# Substitutions in a helical minibinder against a cyanobacterial DUF4142 protein

The starting design is a 67-residue, three-helix minibinder. Its target is a DUF4142 domain-containing protein from Cyanophyceae, and the sequence used may cover only one domain. All structures here are models, and every effect on binding comes from computation rather than experiment.

Target: MLKPITLFTAVLVALSTTAGCTTTNQSDQSATQPNETATQTGTTQTYPATPQSTTTPTTQNTTPISNQEFVTQATQGNLAEIELGQLAQKRAASAEVKQYAQQMITDHTQAQNQLKQLAAQKKLTVPQSVGEQNKQVAANLSKLSGADFDRAYMNQMVQDHQKTVSLFQREAEQGQDADLQAFASTKLPTLQQHLQQAQSLADKTTGTTTPSPTTTP

Starting design: NDELKKELVKAYLELMRALEKYKGDEEANALKEFVIKIMDASIPPEDDEETKGKIEIFKAILEILEQ

Predicted complex (target, then binder):
Amino acid sequence: MLKPITLFTAVLVALSTTAGCTTTNQSDQSATQPNETATQTGTTQTYPATPQSTTTPTTQNTTPISNQEFVTQATQGNLAEIELGQLAQKRAASAEVKQYAQQMITDHTQAQNQLKQLAAQKKLTVPQSVGEQNKQVAANLSKLSGADFDRAYMNQMVQDHQKTVSLFQREAEQGQDADLQAFASTKLPTLQQHLQQAQSLADKTTGTTTPSPTTTP
Amino acid sequence: NDELKKELVKAYLELMRALEKYKGDEEANALKEFVIKIMDASIPPEDDEETKGKIEIFKAILEILEQ
């Protein structure tokens, strides 16, 4: 296996050899192609390996998720995270939880705006509601305050983002529309970062790190 | 082209999976960030030549990682 420094050097050489497709085969150049400076994202992420749980048979659905089903589930997820984030701004006790909640509002609003544009281009319906399960989650969280709110909200964020990462992985790999697949692929690093942050804050908000108690008969 | 963009997505995902083997390596993390920036620029529709160039880049990197 190559050393990391040798790996980086070899990659740079390969990039140089594959850049040859910019040859100007057309002799006339009257139109300037639009060039955009890519917005950089300073996020470093790891995709989780998927070790299977032994208690439930992992039934990977081999049927591709439909375009409409992806738009529906992704929209409901985005709207739920925005609504719960707004609730956490009002009810969370921890400044770190409020900061996480603000990130949920910002990132999921941006993702939802991009998804709405794609859905319109694809003539797909964008639901206007978070759905019944998400309404029940919001109702249950709204009854809590202080540290109890923080713990329940962060645990919910872990569960929601585990589900959303799986949804976006499935769409990226098995989706039927290439633009929706690209959208899902580009959001995966951010969604995984949200999950890792939620897992870290869920551990902090428990307030208990004691290992299993010693049993004294 | 829809089929070409699906090939781009597939090449990206395979490359990102292969880069997981090098987590914690600073050069691999920099390469991962570079690959993400290329893919993020692909969200707006592009011409087929630009898409083909990105596919070739991702496949070339993946081939090197798997030697």

The binder lies across two parts of the target. Its first helix follows the target's A172 to S185 stretch: K5 and K6 rest on A178, V9 on Q181 and A182, Y12 on S185, and L13 on A172. Salt bridges join binder K5 to target D179 and binder R17 to target E173, while binder D2 sits near the like charge of target D177. From the second helix and the following loop, I36 meets target P189, M39 meets A182, and I43 meets A182, F183 and T186.

The other contact area is the target's largely hydrophobic N-terminal segment, from P4 to L15. Binder Y22, D25, E27 and L31 lie along it, as do I57, I61, I64 and L65 of the third helix.

## Step 1: D40E

D40E, in the binder's second helix, is predicted to strengthen binding greatly. The aspartate only grazes target T186, whereas the glutamate packs against it and forms a salt bridge with target K187. The charge is the same, so the extra methylene probably helps by adding reach and some packing surface.

The binder also shifts. Its K6 gains hydrogen bonds to target Q181 and the G175 backbone, and its K5 packs against target D179. Binder I43, I61 and I64 lose their packing on target T186, L15 and V11, respectively. The gain may therefore reflect the new pose as well as the salt bridge. This variant becomes the best design so far.

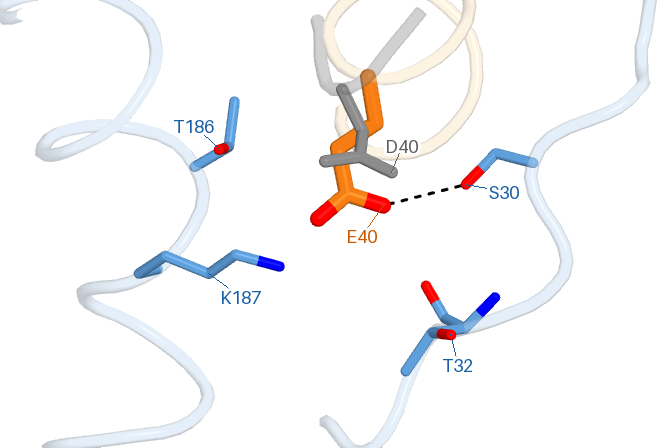
D40E near target T186 and K187, with the old binder overlaid on the new pose, the old side chain in gray, the new one in orange and target residues in blue. In every panel, a dashed line is a polar contact in that particular model; only those that persist from model to model count as bonds in the text.

## Step 2: P44G

With P44G, in the loop after the second helix, predicted binding is improved over the D40E design. Proline packs against target D179, while glycine makes a backbone hydrogen bond to it. Glycine has the amide hydrogen that proline lacks and allows more backbone conformations, either of which could help the loop meet this polar residue.

In the adjusted pose, binder I43 packs on target F183, and binder K6 trades its hydrogen bond to Q181 for one to the Q176 backbone. Binder D2 comes close to target D177, and the packing of K5 on target D179 and of Y12 on target T186 is lost. The best design so far now carries D40E and P44G.

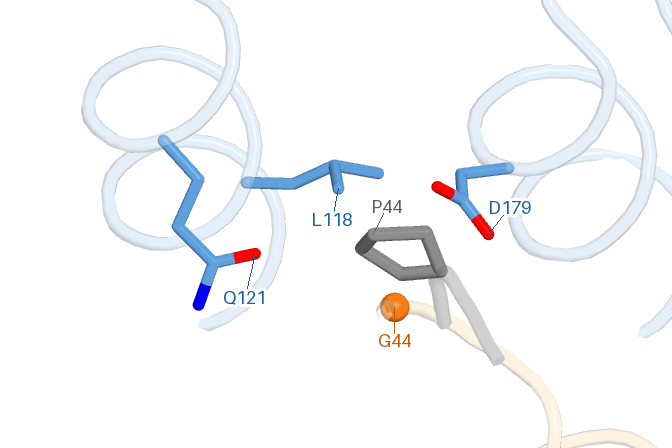
P44G beside target L118, Q121 and D179.

## Step 3: N29D

N29D is predicted to be neutral. Neither asparagine nor aspartate holds a steady contact with the target from this position in the second helix. The pose moves, but the added negative charge apparently has nothing to attract or repel across the interface. N29 stays.

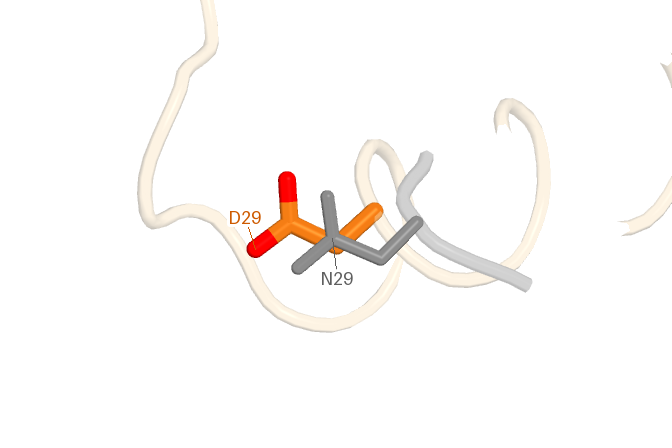
N29D, with no target residue near enough to be shown.

## Step 4: L31K

The substitution L31K is computed to be highly unfavorable, and the variant cannot be placed on the target with confidence. L31 touches target V11 in the starting design but has no steady target contact in the best design so far, so no specific lost contact explains the result. A charged lysine may disturb the binder's own hydrophobic packing, or sit poorly near the target's nonpolar N-terminal segment. Leucine is retained.

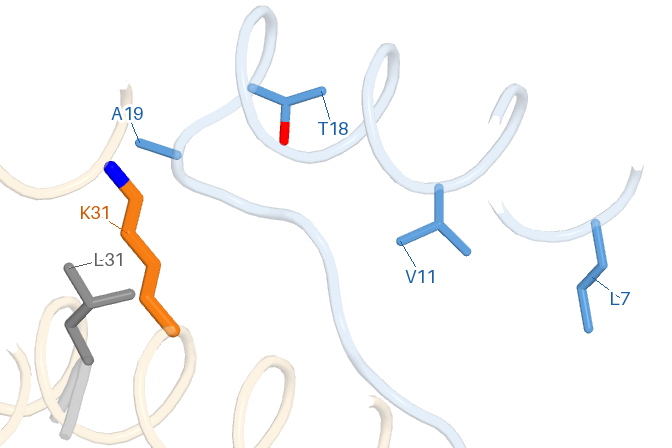
L31K with target L7, V11, T18 and A19.

## Step 5: Y12F

Predicted binding is essentially unchanged by Y12F in the first helix. Tyrosine packs on target S185 and hydrogen-bonds to its backbone. Phenylalanine gives up that bond but packs on both S185 and T186. As the pose shifts, binder L13 reaches target S185, binder M16 reaches P189, and binder R17 forms a salt bridge with E173. Either the hydroxyl contributes little or these contacts make up for it. The design keeps Y12.

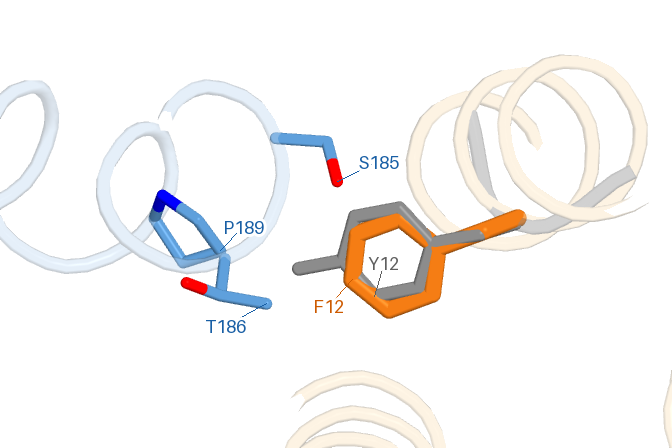
Y12F next to target S185, T186 and P189.

## Step 6: K32M

K32M is predicted to be strongly deleterious, leaving no reliable model of the complex. The original lysine, in the second helix, has no steady contact with the target, so the contacts do not explain why exchanging its charge for a nonpolar side chain matters so much. The substitution is dropped.

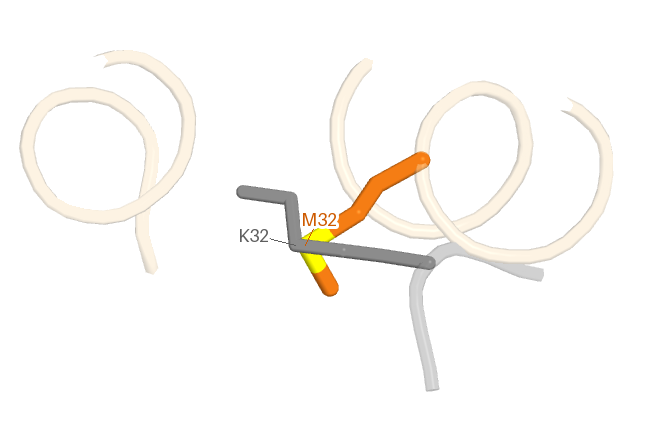
K32M overlaid on the earlier design's pose, with no target residue within drawing range.

## Step 7: A60I

A60I, in the third helix, makes no clear difference to predicted binding. Alanine has no steady target contact, while the larger isoleucine reaches target T18 in a shifted pose. This added packing lies away from the patch around target A182 and seems to be worth little. A60 remains.

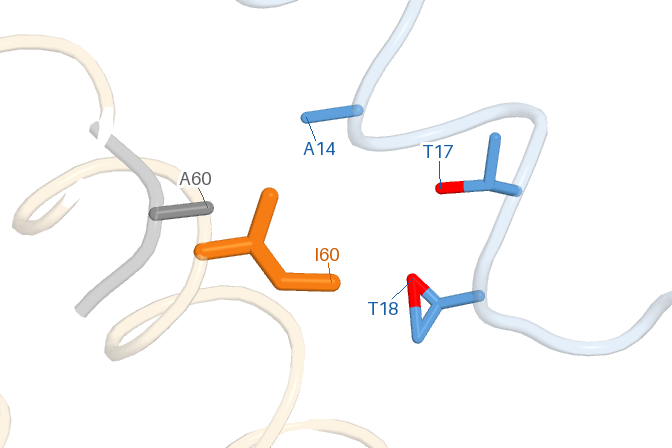
A60I alongside target A14, T17 and T18.

## Step 8: E27V

The effect of E27V is computed to be neutral. In the best design so far, this glutamate in the second helix only brushes target F8, and valine does the same despite a change in pose. A nonpolar side chain could suit an aromatic neighbor, but valine probably comes too little into contact to benefit. E27 is kept.

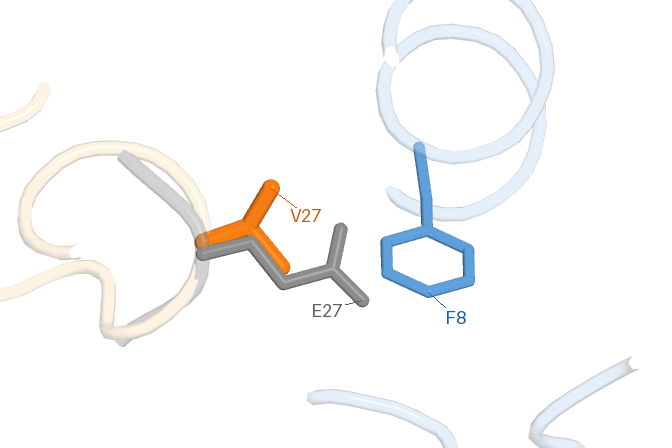
E27V near target F8, with the old binder superposed on the new pose.

## Step 9: I43R

I43R is predicted to weaken binding sharply. From the binder's loop, isoleucine packs against a hydrophobic patch formed by target L118, A182 and F183. Arginine still touches A182 and F183 but loses L118, and it forms no salt bridge. The likely cost is a poorer fit, together with an unpaired charge against a nonpolar surface.

The shifted pose brings binder I61 onto target V11 and takes binder D2 away from target D177, but these changes do not make up the loss. Isoleucine stays.

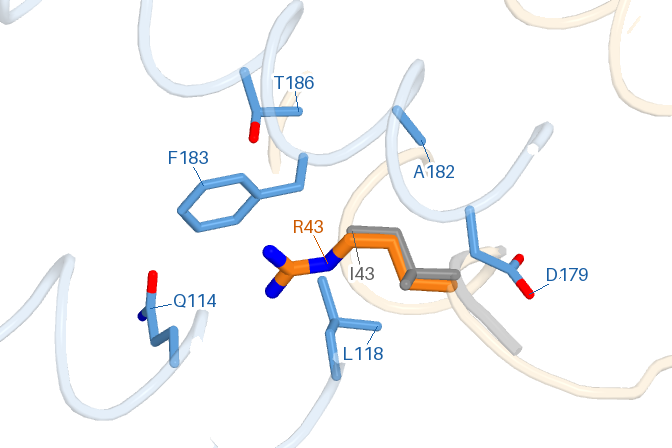
I43R among target Q114, L118, D179, A182, F183 and T186, with the old binder overlaid on the new pose.

## Step 10: M39N

With M39N, predicted binding is greatly reduced. Methionine, in the second helix, packs on target A182 and T186. The shorter, polar asparagine replaces that packing with a hydrogen bond to T186, which suggests that a close nonpolar fit is worth more here than a polar bond.

The effects spread as the binder moves. Its I43 loses target L118 and gains T186, and its Y12 loses the hydrogen bond to the S185 backbone. Binder D2 leaves target D177 for A178, and binder I61 meets target V11. The design retains M39.

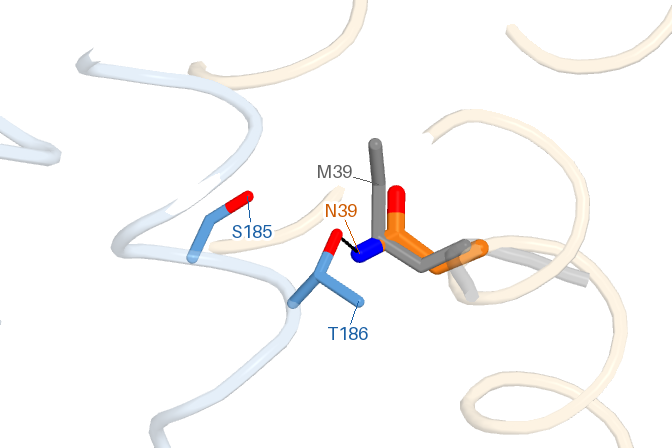
M39N by target S185 and T186, with the old binder superposed on the new pose.

## Step 11: D48S

D48S leaves predicted binding about where it was. The pose shifts, but neither aspartate nor serine makes a steady target contact from this position in the third helix. The negative charge appears to matter little to the interface, and the substitution is not carried forward.

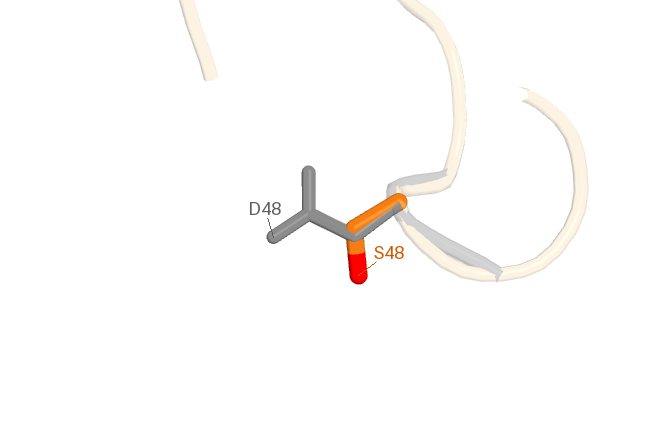
D48S with the old binder overlaid on the new pose and no target residue close enough to appear.

## Step 12: I64N

I64N is computed to be very unfavorable. I64 lies against the target's N-terminal segment in the starting design, but it has no steady target contact in the best design so far, and asparagine gains none in its altered pose. Direct contacts therefore offer no explanation. Asparagine is polar and a poor helix former, so it may unsettle the third helix or its packing within the binder. I64 is kept.

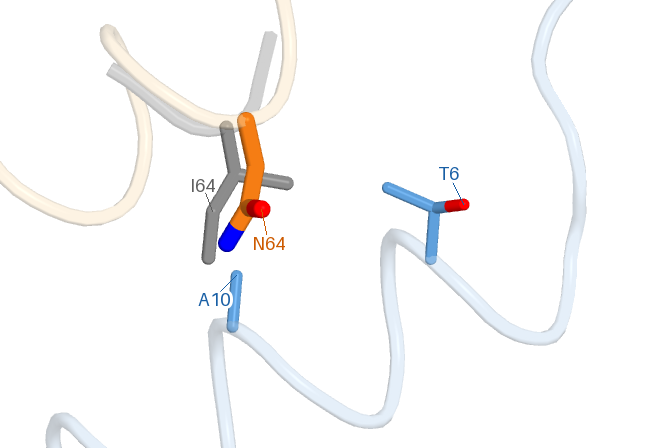
I64N near target T6 and A10.

## Step 13: I57L

The conservative substitution I57L is predicted to be neutral. Isoleucine has no steady target contact in the best design so far, and leucine only skims target T18 after the pose moves. Their similar size and hydrophobicity probably make them interchangeable at this position in the third helix. I57 remains.

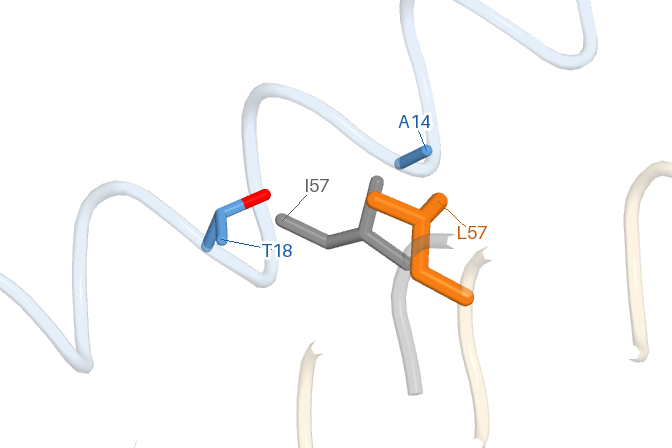
I57L with target A14 and T18.

## Step 14: L65F

Predicted binding is much the same with L65F, near the end of the third helix. The pose changes, but neither leucine nor phenylalanine holds a steady contact with the target. The larger ring seems to be tolerated without finding useful packing, and the design keeps L65.

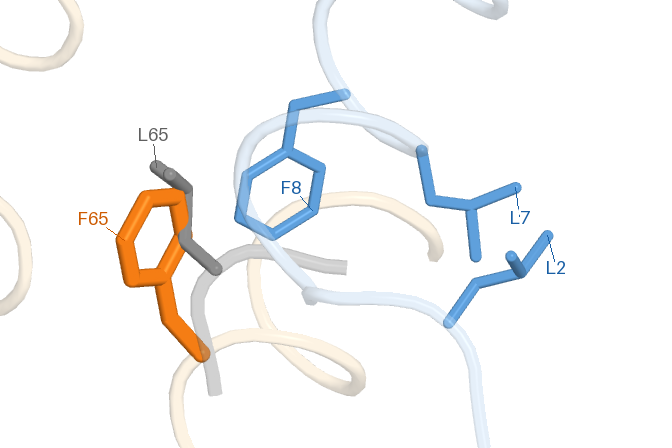
L65F with target L2, L7 and F8.

## Step 15: M39W

M39W is predicted to be severely deleterious, and no dependable pose emerges. The methionine it replaces fits against target A182 and T186. Tryptophan is also hydrophobic, but its rigid, bulky ring may not fit that space. Together with M39N, this suggests that the position needs both nonpolar character and a suitable size and shape. Methionine stays.

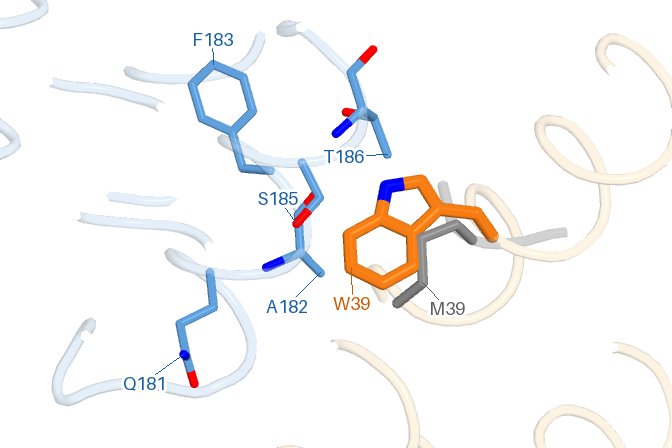
M39W overlaid on the earlier design's pose, with target Q181, A182, F183, S185 and T186.

## The final design and what the target favors

The best design overall carries D40E and P44G. It is predicted to bind far more strongly than the starting design, and its interface is modelled with confidence.

Final design: NDELKKELVKAYLELMRALEKYKGDEEANALKEFVIKIMEASIGPEDDEETKGKIEIFKAILEILEQ

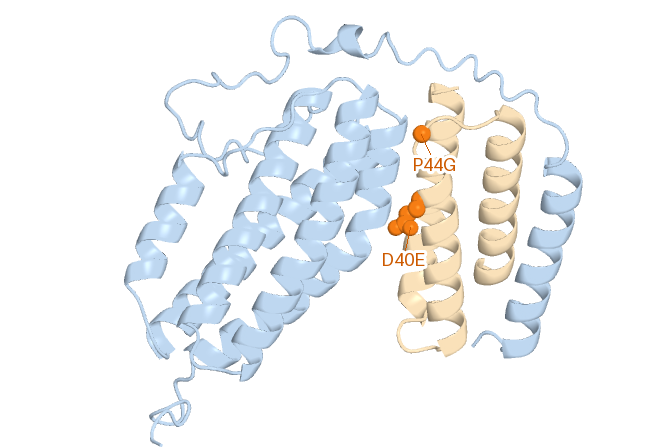
The final complex, with the target in pale blue, the binder in pale orange and the side chains that differ from the start as orange spheres.

The predictions favor a binder centered on the target's helical surface from A178 to P189, together with nearby L118. Binder positions 39 and 43 suit moderately sized nonpolar side chains: methionine against target A182 and T186, and isoleucine against L118, A182 and F183. Glutamate is preferred to aspartate at 40, where it packs on target T186, although its salt bridge to K187 does not persist in the final model. Glycine is preferred to proline at 44, where the backbone hydrogen-bonds to target D179.

The first helix supplies an aromatic ring at 12, either tyrosine or phenylalanine, against target S185. Binder K5, K6, V9, L13 and I36 also line this interface, and F34 meets target L15, but their preferences are untested. The substitutions tried at 27, 29, 48, 57, 60 and 65 offer no clear predicted gain.

The predictions argue against asparagine or tryptophan at 39 and arginine at 43. They also disfavor lysine at 31, methionine at 32 and asparagine at 64, so a position without a steady target contact is not necessarily free to change.